Side-chain preferences of a minibinder against protein-glutamate methylesterase

A leucine on a helix of the target, a bacterial protein-glutamate methylesterase, gave the binding site its character. Alanines, prolines and a second leucine extended it into a nonpolar patch, bordered by acidic loop residues and arginines. A helical minibinder of 66 residues was modelled against this surface and mutated in successive rounds. Every structure described here was computed, and every gain, loss or lack of change was likewise an estimate rather than a measurement.

Target sequence: MSEADPRAVVIGASAGAVQALSEILPRLPADYPLPVLIVVHVPDSPSGLVTLFASKSAVAVREPEDKEPIVPATVYVAPPGYHLLVEPDRSIALSTDEPVLFSRPSIDVLFESAAESYGRGLVAVILTGANEDGARGAAAVHAAGGTVLVEDPAHAYAATMPSAALLRCPDAIVLSLDGIVDHLLNLGTS

Starting binder sequence: SSLQEMIDAAKKGLAEGRLDKYIGNDKEKAQVIIDYLKILKAKASEENAKEIDEIIEAIEKKYINP

Folding the sequences together gives this model.
């Protein structure tokens, strides 16, 4: 069953995201066995962030195109102004539907759609951030049998996002950034 | 509502001891959760604010002033 079970990682962050992701993405190997999909809420241009992370990382980092298949060893960063969604056939959908919590992209939208598609094969990560986006999504991931990792709110740059996720999903695994990296690196070895 | 779902989840997690996994005996971690609940309270209706105060008081009693 494990070979037939699709797997993926989804990550959400806002305030403090660049520092947190700089501790995670460069440590993923070029052949990382899962796709990674990311929503970040930052004032800087996402294309600037993609260029930065692509230059620091062995794994491929880029913005997806609408309708492309989701493949391993690739980090997809949601472009500005669009929700990033996972379709049932595990392809990318980019949508201009209404903002959620005044945000587009929305972490909840990514996490909920990915949970519907990947089920128990999904690992969701909530990092530093200044709002509650991702808390509903984290609960949806857990309800679908997936794993939820939350950056320790006591040590996050901005505690609101991980605190909200932890309260909404108290079974979430709370880890340091190093612990999150270790968890992600171990996903392909079991 | 989203806020009511958060309140219900927090009550359940507290009642079932699932916040123990994160907080343990660390008062700083308890305070971080309380600080977030205060942010929620600031946006809440009078009824929801009362429910949030009850959760804050329960966390204080269990982890801050046991």

Below, residues numbered up to 66 belong to the binder and those above 130 to the target. In the starting model, Met6 of the binder's first helix joined Ile33, Tyr36 and Leu37 of the third around the target leucine, Leu167. A script chose the mutations, and each variant was compared with the parent sequence, meaning the best design up to that point.

The first round changed arginine 18 to leucine, which the calculation strongly disfavored. From the second helix, Arg18 had rested against the target's loop residues Pro170 and Asp171 and formed a salt bridge with the aspartate. Leucine kept only the proline contact, suggesting that this parent depended on a charge pair that a hydrocarbon could not supply.

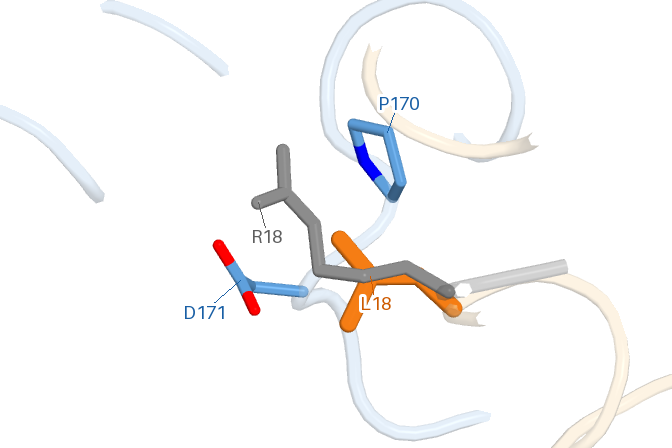
Arginine 18 to leucine beside target Pro170 and Asp171, with the old side chain in gray, the new one in orange and target residues in blue. Dashes in these pictures mark polar contacts in a single prediction; a bond that most other predictions lack is treated as absent in the text.

Methionine 6 to valine and tyrosine 36 to phenylalanine were tried together in the second round and were strongly disfavored. Met6 had lain across Ala164, Leu167 and Arg168, whereas the shorter valine only grazed Arg168. Phe36 preserved the ring's contacts along the target helix but, lacking the hydroxyl, no longer reached Glu132. A new contact between binder Ala10 and Leu167 did not compensate, and either mutation could have caused the decline.

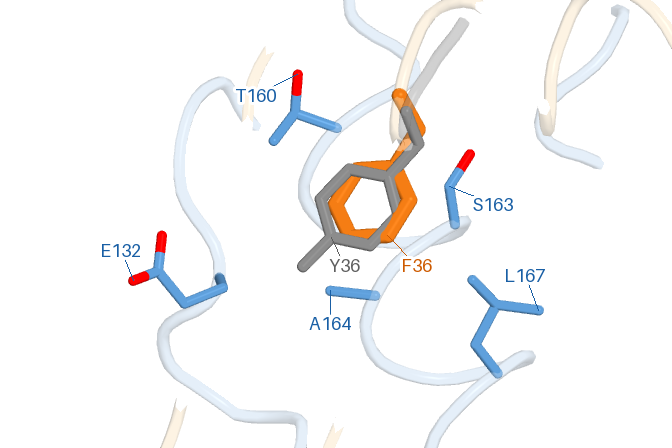
Tyrosine 36 to phenylalanine among target Glu132, Thr160, Ser163, Ala164 and Leu167.

In the third round, isoleucine 39 to glutamate was favored by the calculation. This third-helix isoleucine had scarcely reached Thr160, while glutamate formed a hydrogen bond with it. A polar side chain plausibly suited the edge of the interface better than a hydrophobic one with little to cover. Glu39 entered the parent sequence.

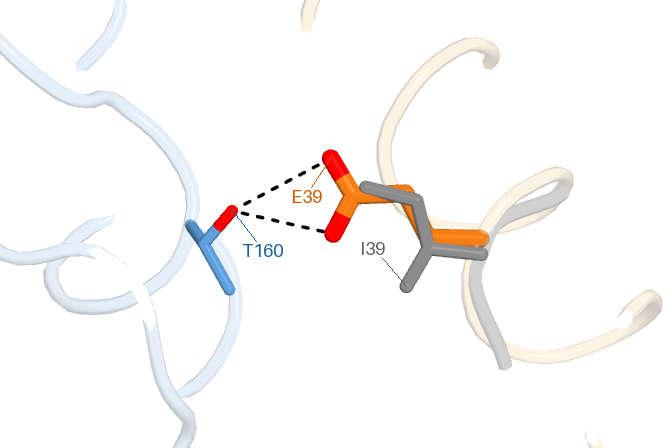
Isoleucine 39 to glutamate next to target Thr160.

The fourth round combined arginine 18 to glutamate with tyrosine 22 to phenylalanine, and the result was heavily disfavored. The variant could not be placed reliably on the target, so only the parent's contacts offered clues. There, Tyr22 of the second helix lay against Asp152, Pro153, Leu166 and Val174, and hydrogen-bonded to Asp152 and the backbone of Ala154. Phenylalanine lacked the hydroxyl for those bonds, and Glu18 would have brought a negative charge toward Asp171. The two possible costs were not separated.

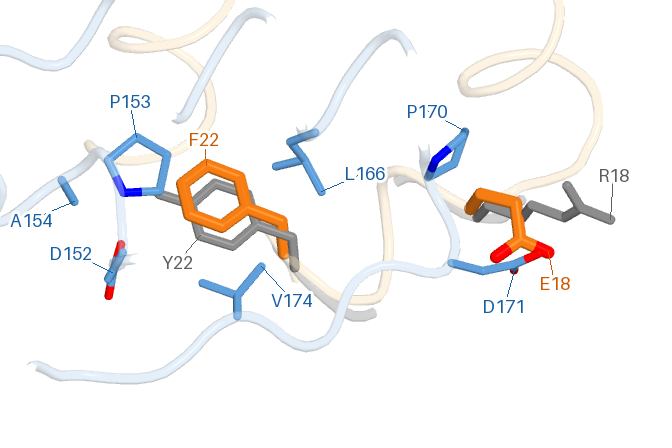
Tyrosine 22 to phenylalanine and arginine 18 to glutamate, with target Asp152, Pro153, Ala154, Leu166, Pro170, Asp171 and Val174.

Lysine 43 to leucine, in the fifth round, was disfavored. The lysine had formed a salt bridge from the third helix to Glu132, but leucine found no lasting partner, and binder Tyr36 also lost its packing against that glutamate. The penalty may have reflected the combined loss of contact with this acidic residue.

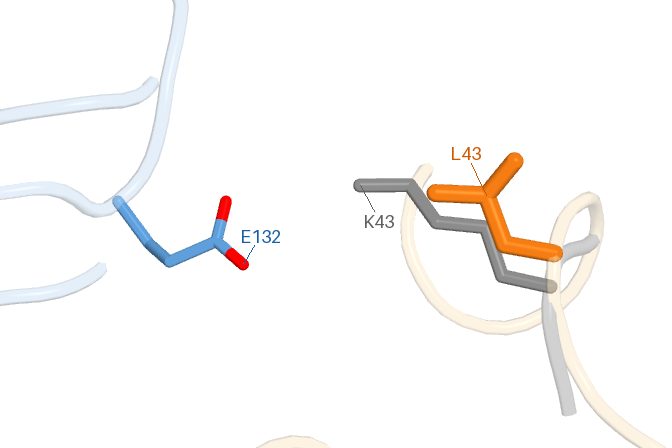
Lysine 43 to leucine near target Glu132.

The sixth round paired methionine 6 to leucine with alanine 10 to phenylalanine, a combination disfavored by a wide margin. No dependable binding geometry emerged. In the parent, both first-helix residues faced Leu167, with Ala10 just brushing it. A phenyl ring may have been too large for the space occupied by a methyl group, although that mutation was not tested alone.

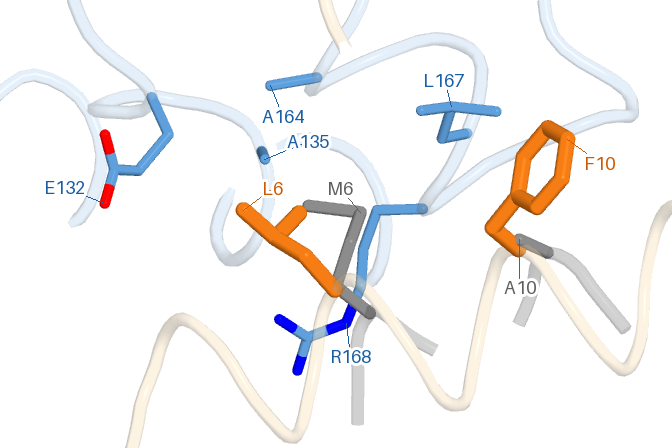
Methionine 6 to leucine and alanine 10 to phenylalanine, with target Glu132, Ala135, Ala164, Leu167 and Arg168.

When the seventh round changed leucine 37 to tyrosine, the calculation strongly disfavored it. Leu37 had made a purely nonpolar contact with Leu167, and with tyrosine the binder's placement became uncertain. The larger ring and its hydroxyl probably fitted poorly among the hydrophobic side chains gathered there.

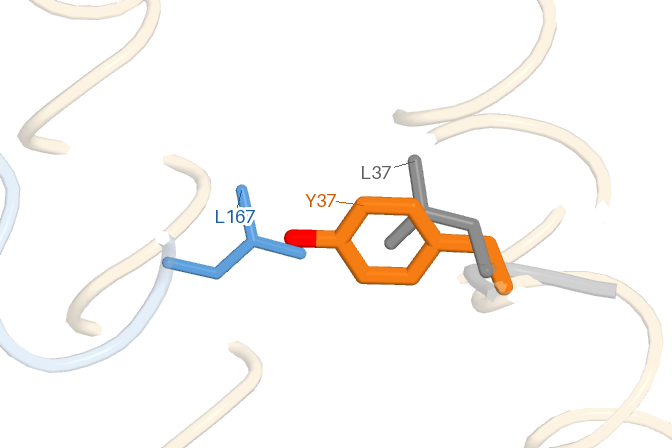
Leucine 37 to tyrosine beside target Leu167.

Arginine 18 to lysine and lysine 29 to tryptophan made up the eighth round and were sharply disfavored. The parent had salt bridges from Arg18 to Asp171 and from Lys29, in the third helix, to Asp152. Lysine retained the charge at position 18 with less reach, while tryptophan replaced the charge at position 29 with bulk. Without a trustworthy model of the complex, neither could be singled out.

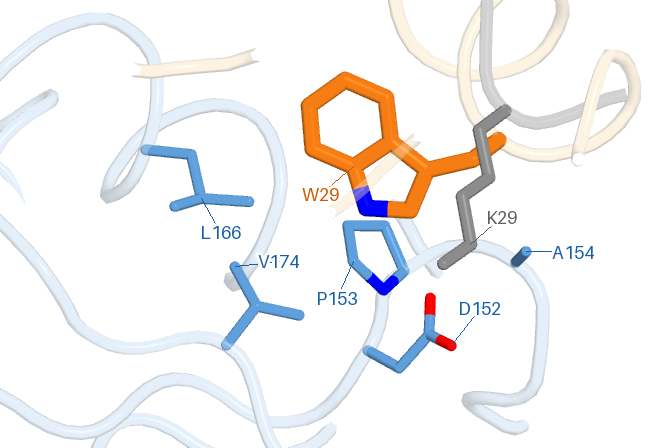
Lysine 29 to tryptophan with target Asp152, Pro153, Ala154, Leu166 and Val174.

The ninth round brought together methionine 6 to leucine and isoleucine 33 to leucine, and the calculation favored the pair. Leu6 stayed against Ala164 and Arg168 but gave up Leu167. Leu33 kept the isoleucine's contact with Leu167 and also reached Ser163 and Leu166. Leucine branches farther from the backbone than isoleucine and generally suits helices better, which may have improved the fit, though the credit belonged to the pair. The result also cast more suspicion on Phe10 in the sixth round. Both leucines joined Glu39 in the parent sequence.

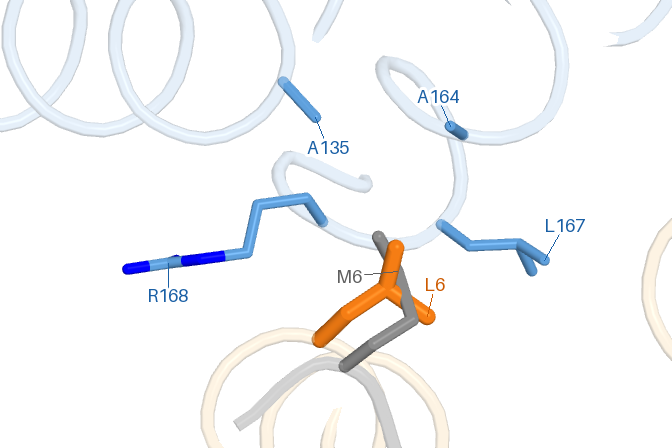
Methionine 6 to leucine among target Ala135, Ala164, Leu167 and Arg168.

In the tenth round, glutamate 5 to aspartate with glutamate 39 to lysine made no appreciable difference, and the parent was retained. Asp5, in the first helix, still touched Arg168 but lost the salt bridge to it, and Lys39 did not maintain the hydrogen bond to Thr160. The earlier gain at position 39 may therefore have owed more to replacing isoleucine with a polar residue than to that particular bond.

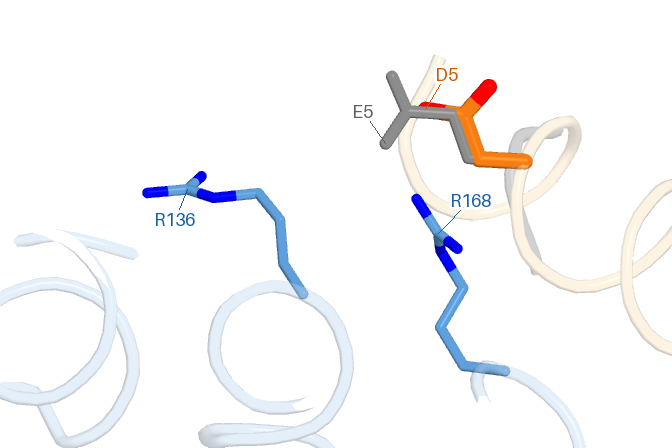
Glutamate 5 to aspartate with target Arg136 and Arg168.

Glutamate 5 to aspartate alone, in the eleventh round, was essentially neutral and was not adopted. Shorter by one methylene, aspartate made only a glancing contact with Arg168, where glutamate had both packed and paired its charge. That salt bridge appeared to contribute little.

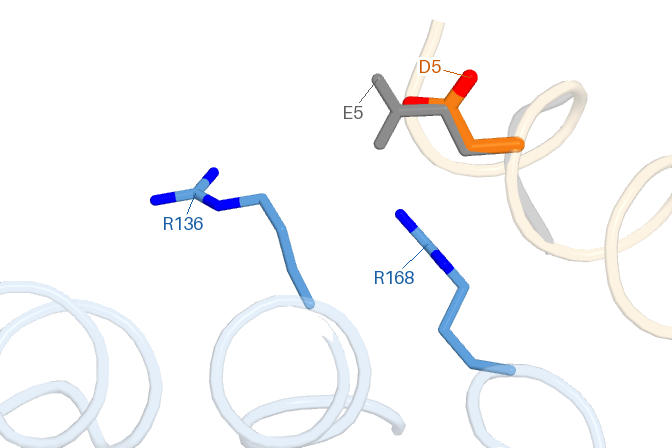
Glutamate 5 to aspartate, shown alongside target Arg136 and Arg168.

The twelfth round applied arginine 18 to leucine to the current parent, and the calculation neither favored nor disfavored it. As in the first round, leucine kept Pro170 and lost Asp171, and this time the bridge from binder Lys43 to Glu132 also disappeared. The contacts did not explain the different outcome. The mutations acquired in between may have made the design less reliant on peripheral charge pairs. Arg18 remained in the parent.

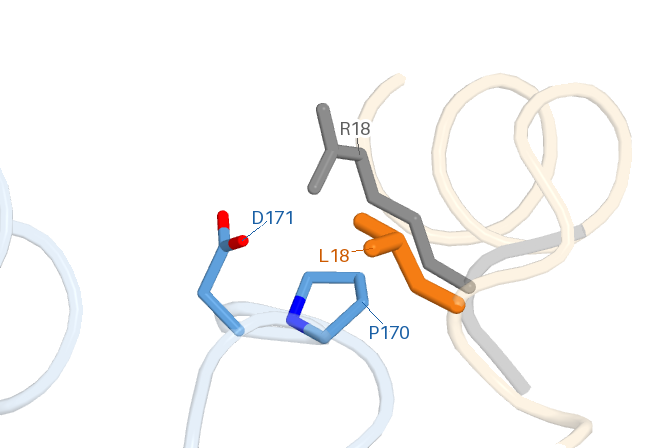
Arginine 18 to leucine at target Pro170 and Asp171.

Leucine 19 to alanine was strongly disfavored in the thirteenth round. Leu19 had reached from the second helix to Leu167, whereas alanine made no consistent target contact. Binder Leu33 also lost Leu166, and Lys43 lost its salt bridge to Glu132. These wider changes suggested that Leu19 both covered the target leucine and helped to position the third helix.

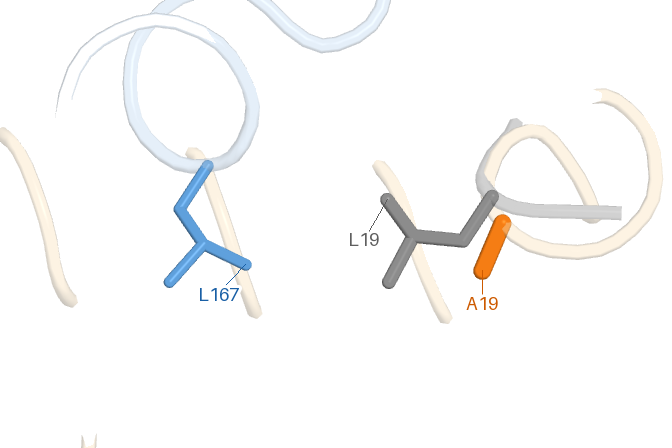
Leucine 19 to alanine near target Leu167.

The fourteenth round introduced arginine 18 to tyrosine and valine 32 to serine, which together were heavily disfavored. Tyr18 lay against Pro170 and Asp171 without a salt bridge. In the third helix, Val32 had covered Pro153 and Ala154, which the small, polar serine hardly touched. Packing was also lost between Leu6 and Arg168, Leu33 and Ser163, and Tyr36 and Glu132. Because this parent had tolerated an uncharged residue at position 18, serine was the likelier cause, but a poorly fitting tyrosine could not be excluded.

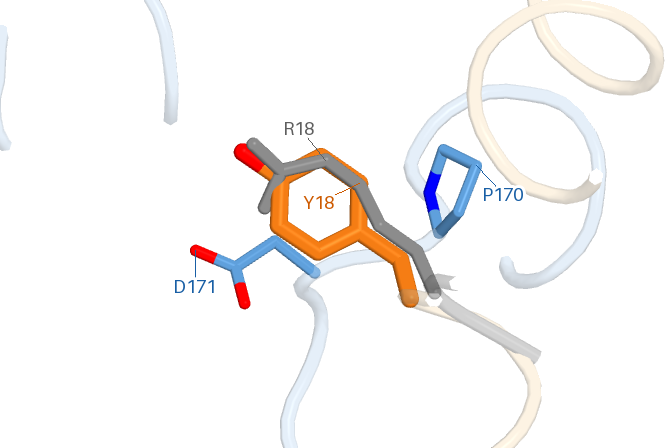
Arginine 18 to tyrosine beside target Pro170 and Asp171.

In the fifteenth round, leucine 40 to glutamine left the design about level with the parent and was not carried forward. The third-helix leucine had only skimmed Glu132. Glutamine formed a hydrogen bond to it while binder Tyr36 lost its own, so one bond may simply have replaced another.

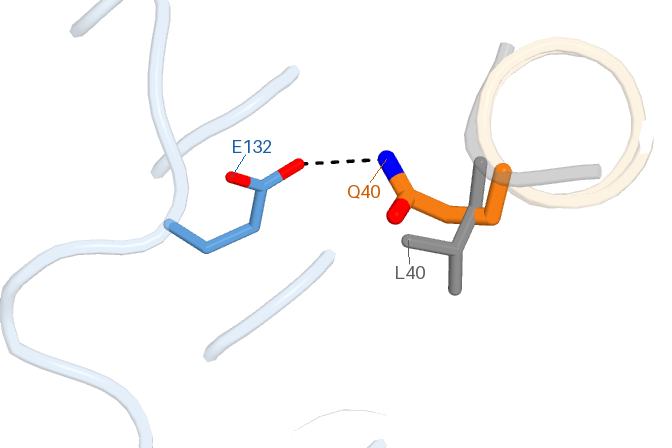
Leucine 40 to glutamine next to target Glu132.

The best design overall was the one from the ninth round, carrying methionine 6 to leucine, isoleucine 33 to leucine and isoleucine 39 to glutamate. The calculation strongly favored it over the starting design, and its interface was predicted with confidence.

Final binder sequence: SSLQELIDAAKKGLAEGRLDKYIGNDKEKAQVLIDYLKELKAKASEENAKEIDEIIEAIEKKYINP

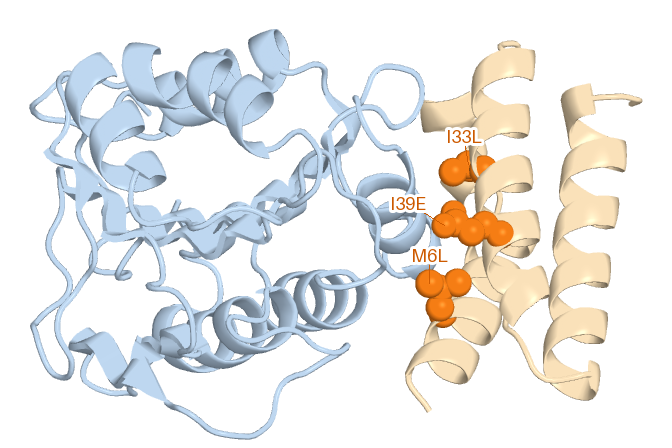
The whole final complex, with the target in pale blue, the binder in pale orange and the side chains that differ from the start as orange spheres.

Taken together, the predictions favored a binder that enclosed target Leu167 and its neighbours in closely fitting aliphatic side chains: leucines at positions 19 and 37, the leucine pair at 6 and 33, and probably a small residue at 10, where alanine touched Leu167 and shared a backbone hydrogen bond with it. Shrinking position 19 or placing tyrosine at 37 was strongly disfavored. Around this centre, the preferred design kept Tyr22 and a nonpolar Val32 against the target loop from Asp152 to Ala154, and Tyr36 reaching toward Glu132. Removing either tyrosine hydroxyl, shortening position 6, putting serine at 32 or adding aromatic bulk at 10 or 29 appeared best avoided, although each was seen only alongside another mutation.

At the rim, the predictions favored a polar residue at position 39 and lysine over leucine at 43, while tolerating aspartate at 5 and glutamine at 40. Arginine remained the safest choice at 18, opposite Asp171, though its advantage over leucine depended on the rest of the sequence. Several of these outer polar contacts could be lost at no predicted cost in the best design, which remained sensitive to the packing around Leu167.